A phenylalanine, the second of two in a row, offers its aromatic ring from a loop of the target, a ubiquitin-like domain-containing protein from Rhizophagus. A 94-residue minibinder meets this site mainly through its first helix. Every structure and binding verdict here is predicted, not measured.

Target: MANISLNCLIVLVGDFNDVQCNAVHQTITISTGQHVSDLENAIRARLELEDVPLSLYQIHPGSVQENKIDSGDPISKYYKGQPDAEFFHVTVYSH

Starting binder: SSYIKVYVALGRIIMIFKKYGKDVEKALEKFSDIVDKSDLSKEELELLVEKFAEFLPEWAEENGHDFEDVKSKFLTLLGKYKEKGYKFPPFFLQ

Predicted starting complex, target first:
Amino acid sequence: MANISLNCLIVLVGDFNDVQCNAVHQTITISTGQHVSDLENAIRARLELEDVPLSLYQIHPGSVQENKIDSGDPISKYYKGQPDAEFFHVTVYSH
Amino acid sequence: SSYIKVYVALGRIIMIFKKYGKDVEKALEKFSDIVDKSDLSKEELELLVEKFAEFLPEWAEENGHDFEDVKSKFLTLLGKYKEKGYKFPPFFLQ
Repeated sequence: MANISLNCLIVLVGDFNDVQCNAVHQTITISTGQHVSDLENAIRARLELEDVPLSLYQIHPGSVQENKIDSGDPISKYYKGQPDAEFFHVTVYSH
Repeated sequence: SSYIKVYVALGRIIMIFKKYGKDVEKALEKFSDIVDKSDLSKEELELLVEKFAEFLPEWAEENGHDFEDVKSKFLTLLGKYKEKGYKFPPFFLQ
């Protein structure tokens, strides 16, 4: 179990159209032993959102290619250790 | 929608501007680097500039820069893209 920091990109579409540009980068510290649902809850807390359905995707460094990550999975399925802090690691959609 | 390239580029630019908050010229250099690597269409770059223009005044204030100076440097940077055939309405920085 290790604490890692994930750079989350809030994608400004749909219900996120009103999110300010200065809020699109959210760095979340989470344990690899926690679940994706815990990451979703941390993101909601940062954005002061209640009960908003989120879809999270893993995005690879230097790319726009992304794969869906499932709420029920452990973080360790997708992130084994601290990823490179200069890239976004997660994209976040409002549905 | 299909604008993921825009929002990834925007996010990277915002992250870099926060990192280089004290160095306007370096931040703008990184803006160009990111845009050039993002392979954006004309329409995608226009959207990027529109969204970034919403961010720029708050960034200048937070980092102690004169916004008119930052705006002037940004518009000069955009001139380089106009020479490459990109077209921007002059009012994207509202």

Each variant alters the baseline, the best binder so far.

## Variant 1

Do Tyr7 to Phe and Glu54 to Phe make this binder stickier to the target? No, it is predicted to be about equally sticky, so the baseline stays.

Phe7 still rests against target Val11, Leu12 and Val13, but lacks the hydroxyl that hydrogen-bonds to Leu12's backbone, suggesting that this bond is dispensable. In helix 3, Glu54 only grazes target Cys21, and Phe54 finds no lasting partner.

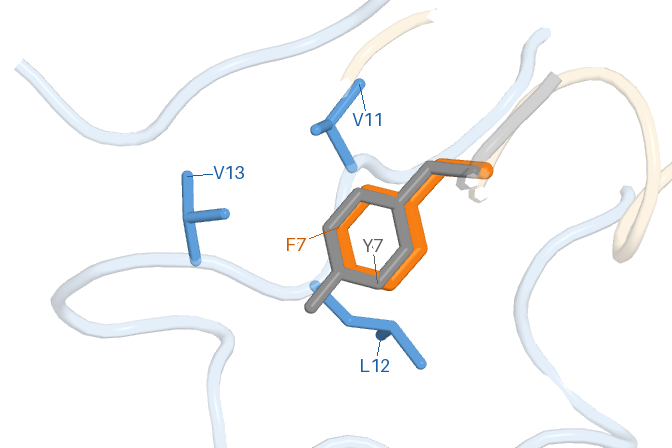
Tyr7 (gray) to Phe (orange), with target Val11, Leu12 and Val13 in blue. These views use one predicted model apiece and draw its polar contacts as dashes; a bond that most other predictions lack is treated as absent in the text.

## Variant 2

True or false: with Val8 to Leu and Ile14 to Val, the binder no longer binds as well as the baseline. False; it is predicted to bind better, and both substitutions carry forward.

In helix 1, Val8 reaches only target Val64, while the longer leucine adds Leu9, Ile59 and Phe88. Position 14 shifts from target Cys21 to Val24, and binder Ile4 gains target Glu66. Fuller hydrophobic packing plausibly explains the gain, though neither substitution is tested alone.

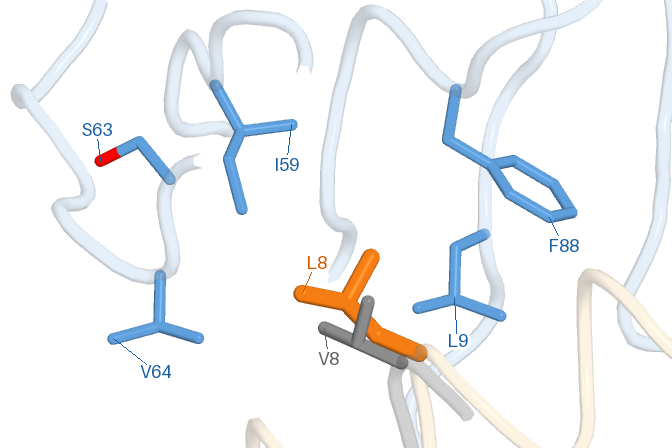
Val8 to Leu, with target Leu9, Ile59, Val64 and Phe88.

## Variant 3

How would binding shift with Gly11 to Asp and Lys18 to Gln? It is predicted to weaken sharply, so neither is kept.

Gly11, in helix 1, lightly brushes target Leu9, Val24 and Phe88. Aspartate hydrogen-bonds to target His25, but brings bulk and charge to a largely nonpolar spot. It may displace the helix, since binder Leu8 loses target Ile59 and Val64. Gln18 also gives up lysine's hydrogen bond to the backbone of target Asn22.

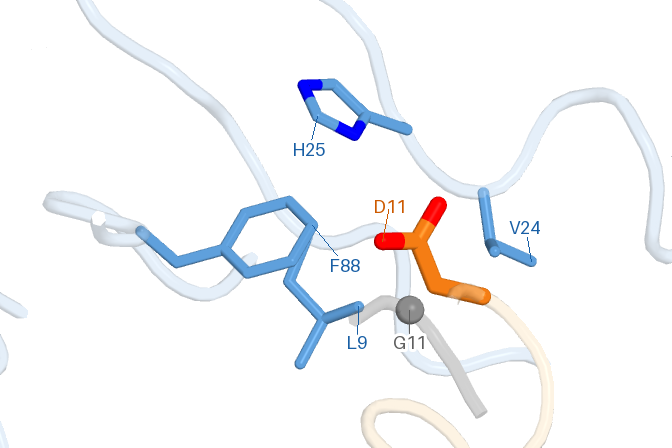
Gly11 to Asp, with target Leu9, Val24, His25 and Phe88.

## Variant 4

Do Ile4 to Leu and Tyr7 to Ala make the binder stickier? No, it is modelled as less sticky, and the baseline stands.

Early in helix 1, Leu4 keeps target Glu66 and adds Val64, which binder Leu8 loses. Ala7 retains only target Val11, forfeiting Leu12 and Val13. A methyl group probably covers too little of this hydrophobic loop.

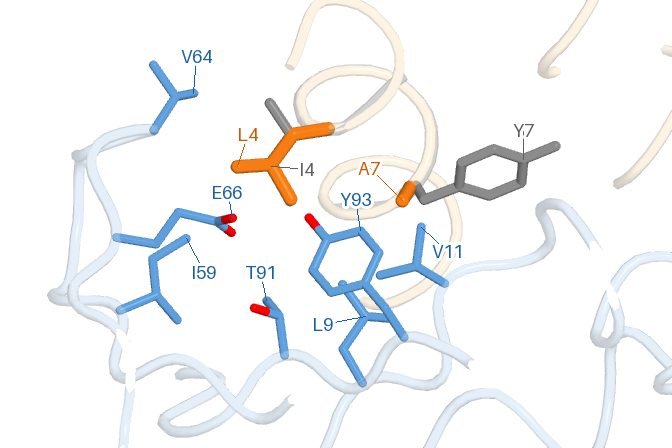
Ile4 to Leu and Tyr7 to Ala, with target Val11, Val64 and Glu66.

## Variant 5

True or false: with Leu8 to Lys and Glu62 to Tyr, binding falls below the baseline's. True; predicted binding is far weaker, and both are dropped.

Lys8 hydrogen-bonds to the backbone of target His60 and Ser63 but abandons Leu9, Ile59, Val64 and Phe88. Polar bonds seem a poor exchange for that nonpolar packing. Position 62, in helix 3, holds no stable contact either way.

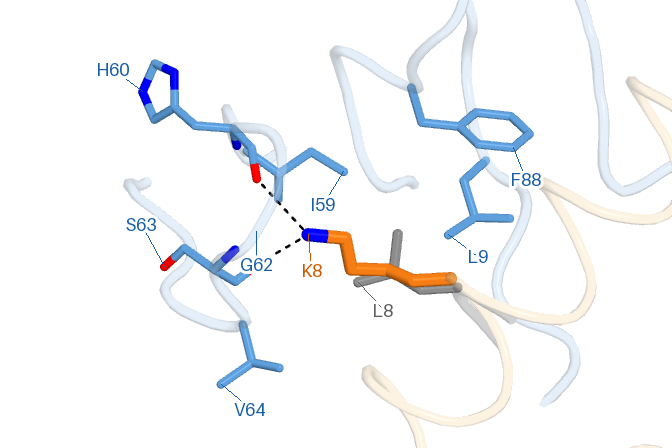
Leu8 to Lys, with target Leu9, Ile59, His60, Ser63 and Phe88.

## Variant 6

How would binding respond to Leu8 to Pro and Phe55 to Asp? It is expected to weaken greatly, leaving the baseline in place.

No reliable complex emerges, so the new contacts are unknown. Proline lacks a backbone amide hydrogen and may distort helix 1 where leucine meets the hydrophobic patch. In helix 3, aspartate removes the ring that lies against target Cys21 and Asn22.

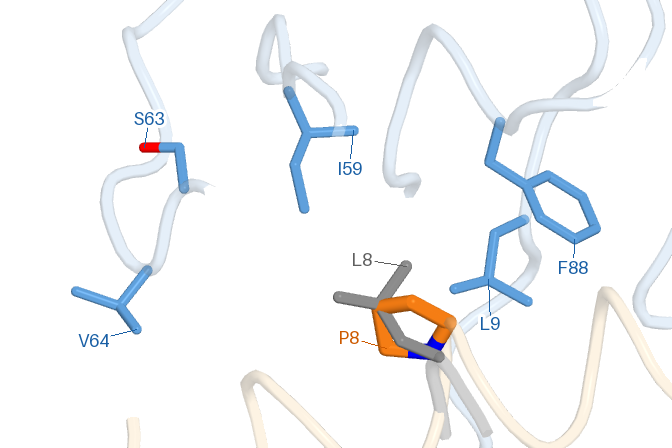
Leu8 to Pro, with target Leu9, Ile59, Val64 and Phe88.

## Variant 7

Do Leu10 to Met and Gly11 to Met make the binder stickier? No, it is computed to be far less sticky, and neither is retained.

In the baseline, Leu10 skims target Leu12 and Cys21, and Gly11's contacts are similarly faint. The variant cannot be placed with confidence. Faint contact need not mean spare room: methionine, like aspartate, may be too large for position 11.

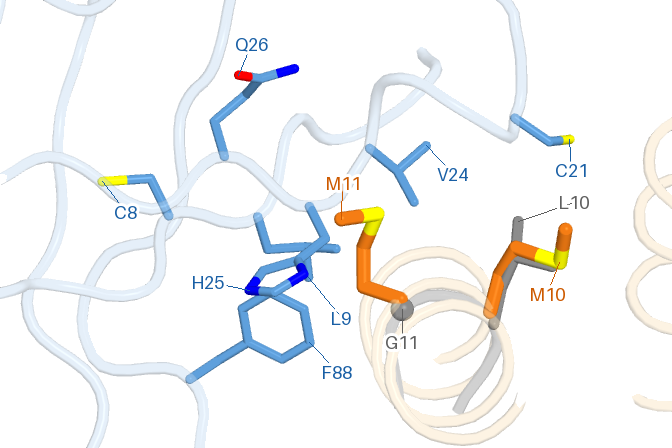
Leu10 to Met and Gly11 to Met, overlaid on the baseline's pose, with target Leu9, Cys21, Val24 and Phe88.

## Variant 8

True or false: with Ile4 to Asn and Glu62 to Thr, the binder loses ground. True; it is predicted to bind much less well and is set aside.

Ile4 leans on target Glu66, whereas Asn4 scarcely reaches Glu66 and Tyr93. Position 62 remains unengaged, so lost nonpolar bulk at position 4 is the likelier cause. A salt bridge gained between binder Lys19 and target Glu86 apparently cannot compensate.

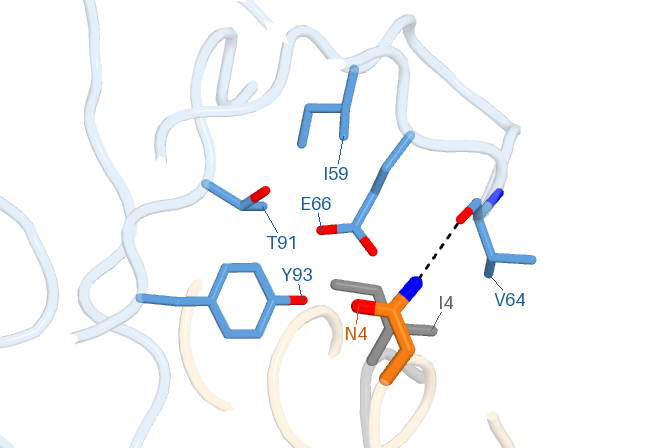
Ile4 to Asn, with target Ile59, Glu66 and Tyr93.

## Variant 9

How would binding shift with Gly11 to Pro and Val14 to Ile? Modelled binding weakens severely, so the baseline holds.

With no trustworthy pose, contacts cannot explain this. Proline may kink helix 1 or crowd target Leu9, Val24 and Phe88, which glycine just grazes. Ile14 restores the starting residue in place of the valine touching target Val24.

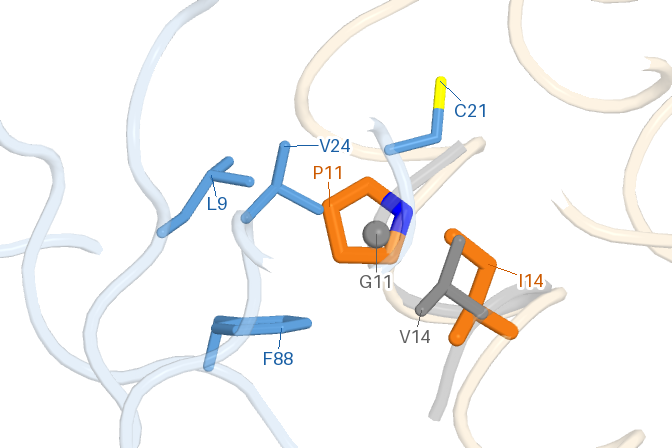
Gly11 to Pro and Val14 to Ile, with target Leu9, Cys21, Val24 and Phe88.

## Variant 10

Do Val14 to Ile and Met15 to Lys make the binder stickier? No, it is predicted to be less sticky, and both are discarded.

Met15, in helix 1, lies against target Asn7, His25 and Phe88. Lysine keeps only His25 and adds a hydrogen bond to the backbone of target Ala85. Uncharged methionine probably suits this aromatic surface better, though position 14's return from target Val24 to Cys21 may also matter.

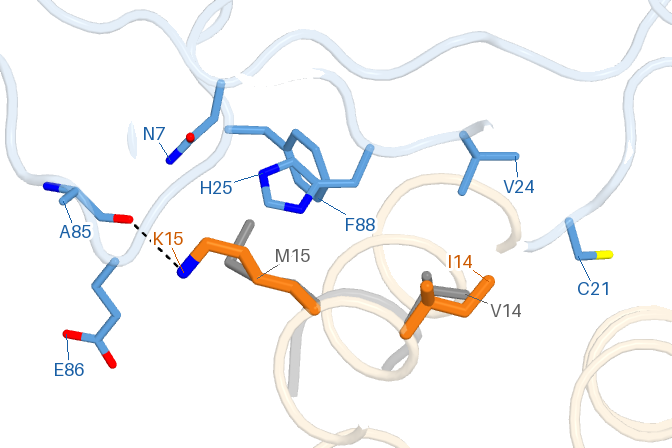
Val14 to Ile and Met15 to Lys, with target Cys21, His25, Ala85 and Phe88.

## Variant 11

True or false: with Tyr3 to Trp and Ile4 to Met, the binder no longer matches the baseline. True; computed binding is weaker, so neither stays.

Neither ring at position 3 engages the target steadily. Met4 touches target Val64 instead of Glu66. Flexible methionine may fit less snugly than branched isoleucine, but the contacts leave the cause uncertain.

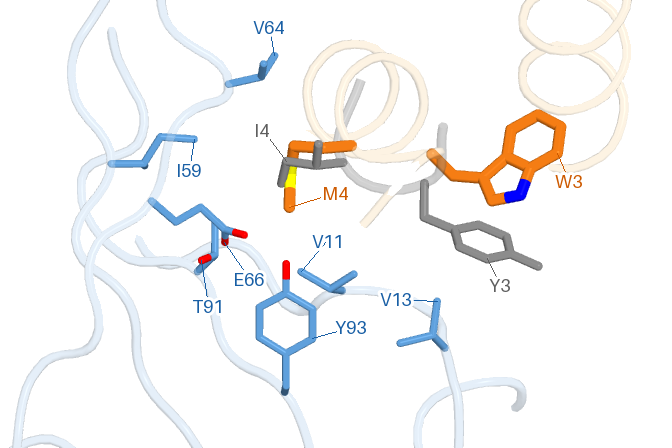
Tyr3 to Trp and Ile4 to Met, with target Val13, Val64 and Glu66.

## Variant 12

How would binding change with Tyr7 to Phe and Arg12 to Tyr? It is predicted to strengthen, and both join the baseline.

Arg12, in helix 1, contacts only target Phe88. Tyrosine meets both Phe87 and Phe88 and hydrogen-bonds to the latter's backbone, suiting a loop with aromatic rings and available polar atoms. Phe7 again keeps its packing without its hydrogen bond, while binder Leu8 loses target Val64. Variant 1 points toward Tyr12 as the source of the gain, without isolating it.

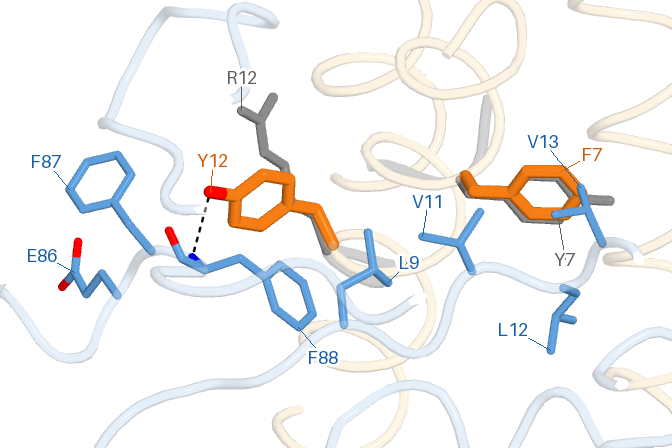
Tyr7 to Phe and Arg12 to Tyr, with target Val11, Leu12, Phe87 and Phe88.

## Variant 13

Do Leu10 to Phe and Asp36 to Glu make the binder stickier? No, it is modelled as about equally sticky, and neither is adopted.

Phe10 turns leucine's glancing contacts into packing against target Cys21 and Val24. Binder Met15 gains target Asn7, but binder Lys18 loses its bond to target Asn22, so the changes may cancel. Position 36, in helix 2, has no lasting target partner.

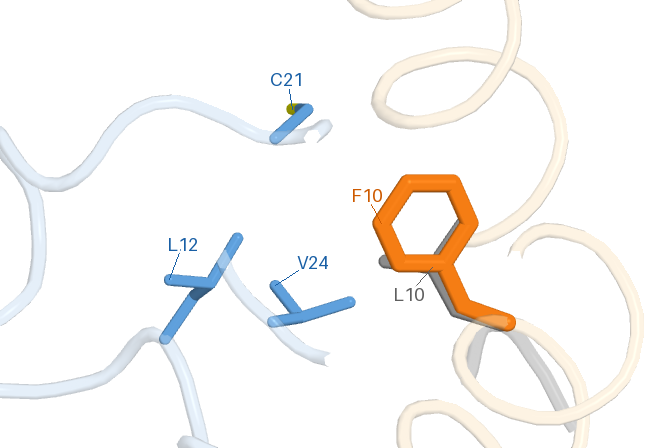
Leu10 to Phe, with target Leu12, Cys21 and Val24.

## Variant 14

True or false: with Leu10 to Phe and Lys22 to Asp, binding suffers. False; predicted binding is about as good, and the baseline is unchanged.

Phe10 repeats its packing, and loop position 22 stays unengaged. Binder Lys18 moves its hydrogen bond from the backbone of target Asn22 to that of His25, while binder Glu62 bonds to Asn22. Extra contacts need not bring an advantage.

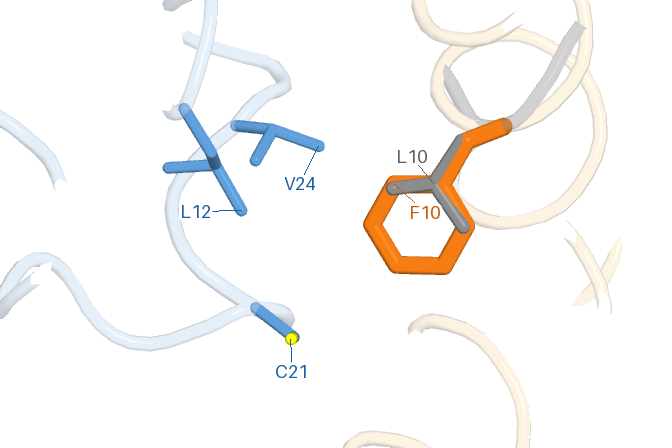
Leu10 to Phe, beside target Leu12, Cys21 and Val24.

## Variant 15

How would binding shift with Ile4 to Leu and Phe74 to Ile? It is expected to stay about level, so the baseline remains.

Leu4 preserves isoleucine's contacts with target Ile59 and Glu66 and adds Val64, which binder Lys5 loses. Position 74, in helix 4, makes no persistent contact. Leucine's apparent acceptability suggests that Ala7 is the main liability in variant 4.

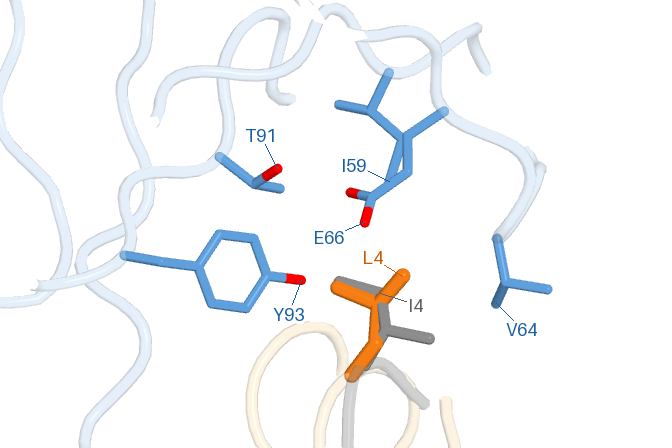
Ile4 to Leu, with target Ile59, Val64 and Glu66.

## Variant 16

Do Ile4 to Val and Tyr12 to Phe make the binder stickier? No, it is predicted to be less sticky, and neither is kept.

The shorter Val4 trades target Ile59 for Val64, and binder Leu8 also loses Ile59. Phe12 still meets target Phe87 and Phe88 but loses the backbone hydrogen bond. Either loss could explain the decline.

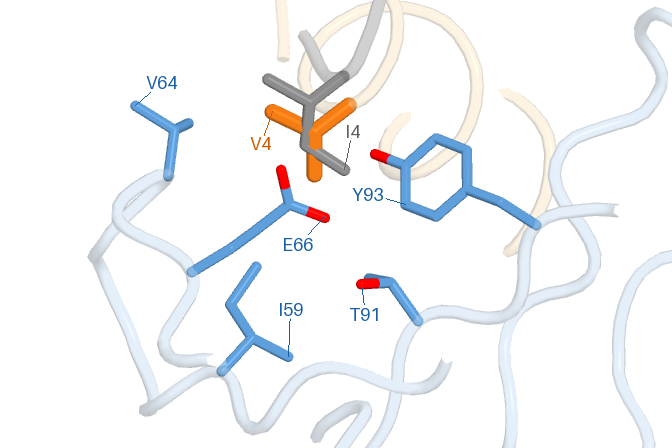
Ile4 to Val, with target Ile59, Val64 and Glu66.

## What the predictions favor

Variant 12 is the best design, with a confidently modelled interface and better predicted binding than the start. It carries Tyr7 to Phe, Val8 to Leu, Arg12 to Tyr and Ile14 to Val.

Final binder: SSYIKVFLALGYIVMIFKKYGKDVEKALEKFSDIVDKSDLSKEELELLVEKFAEFLPEWAEENGHDFEDVKSKFLTLLGKYKEKGYKFPPFFLQ

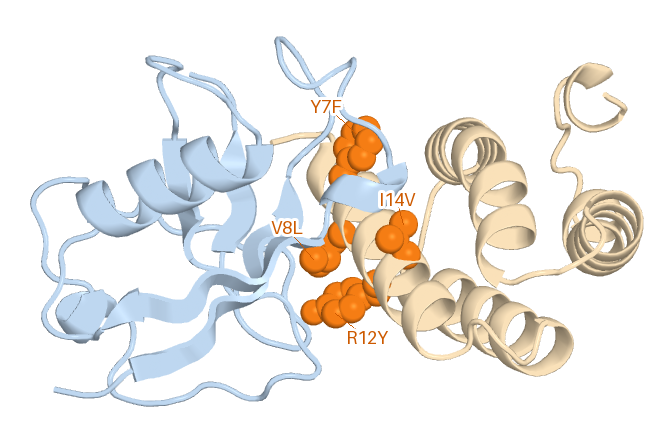
The final complex, with the target pale blue, the binder pale orange and the substituted side chains as orange spheres.

The predictions favor a largely hydrophobic face on helix 1. Position 4 suits isoleucine or leucine against target Ile59 and Glu66, position 7 an aromatic ring against target Val11 to Val13, and position 8 leucine against target Leu9, Ile59 and Phe88. Binder Tyr12 and Met15 also gather around Phe88, while binder Val14 meets target Val24. Binder Lys18 and Phe55 engage target Asn22.

Because the substitutions come in pairs, individual preferences remain inferences. The predictions favor keeping glycine at binder position 11, and avoiding proline in helix 1, polar or charged side chains at positions 4, 8 and 15, and a small residue at position 7.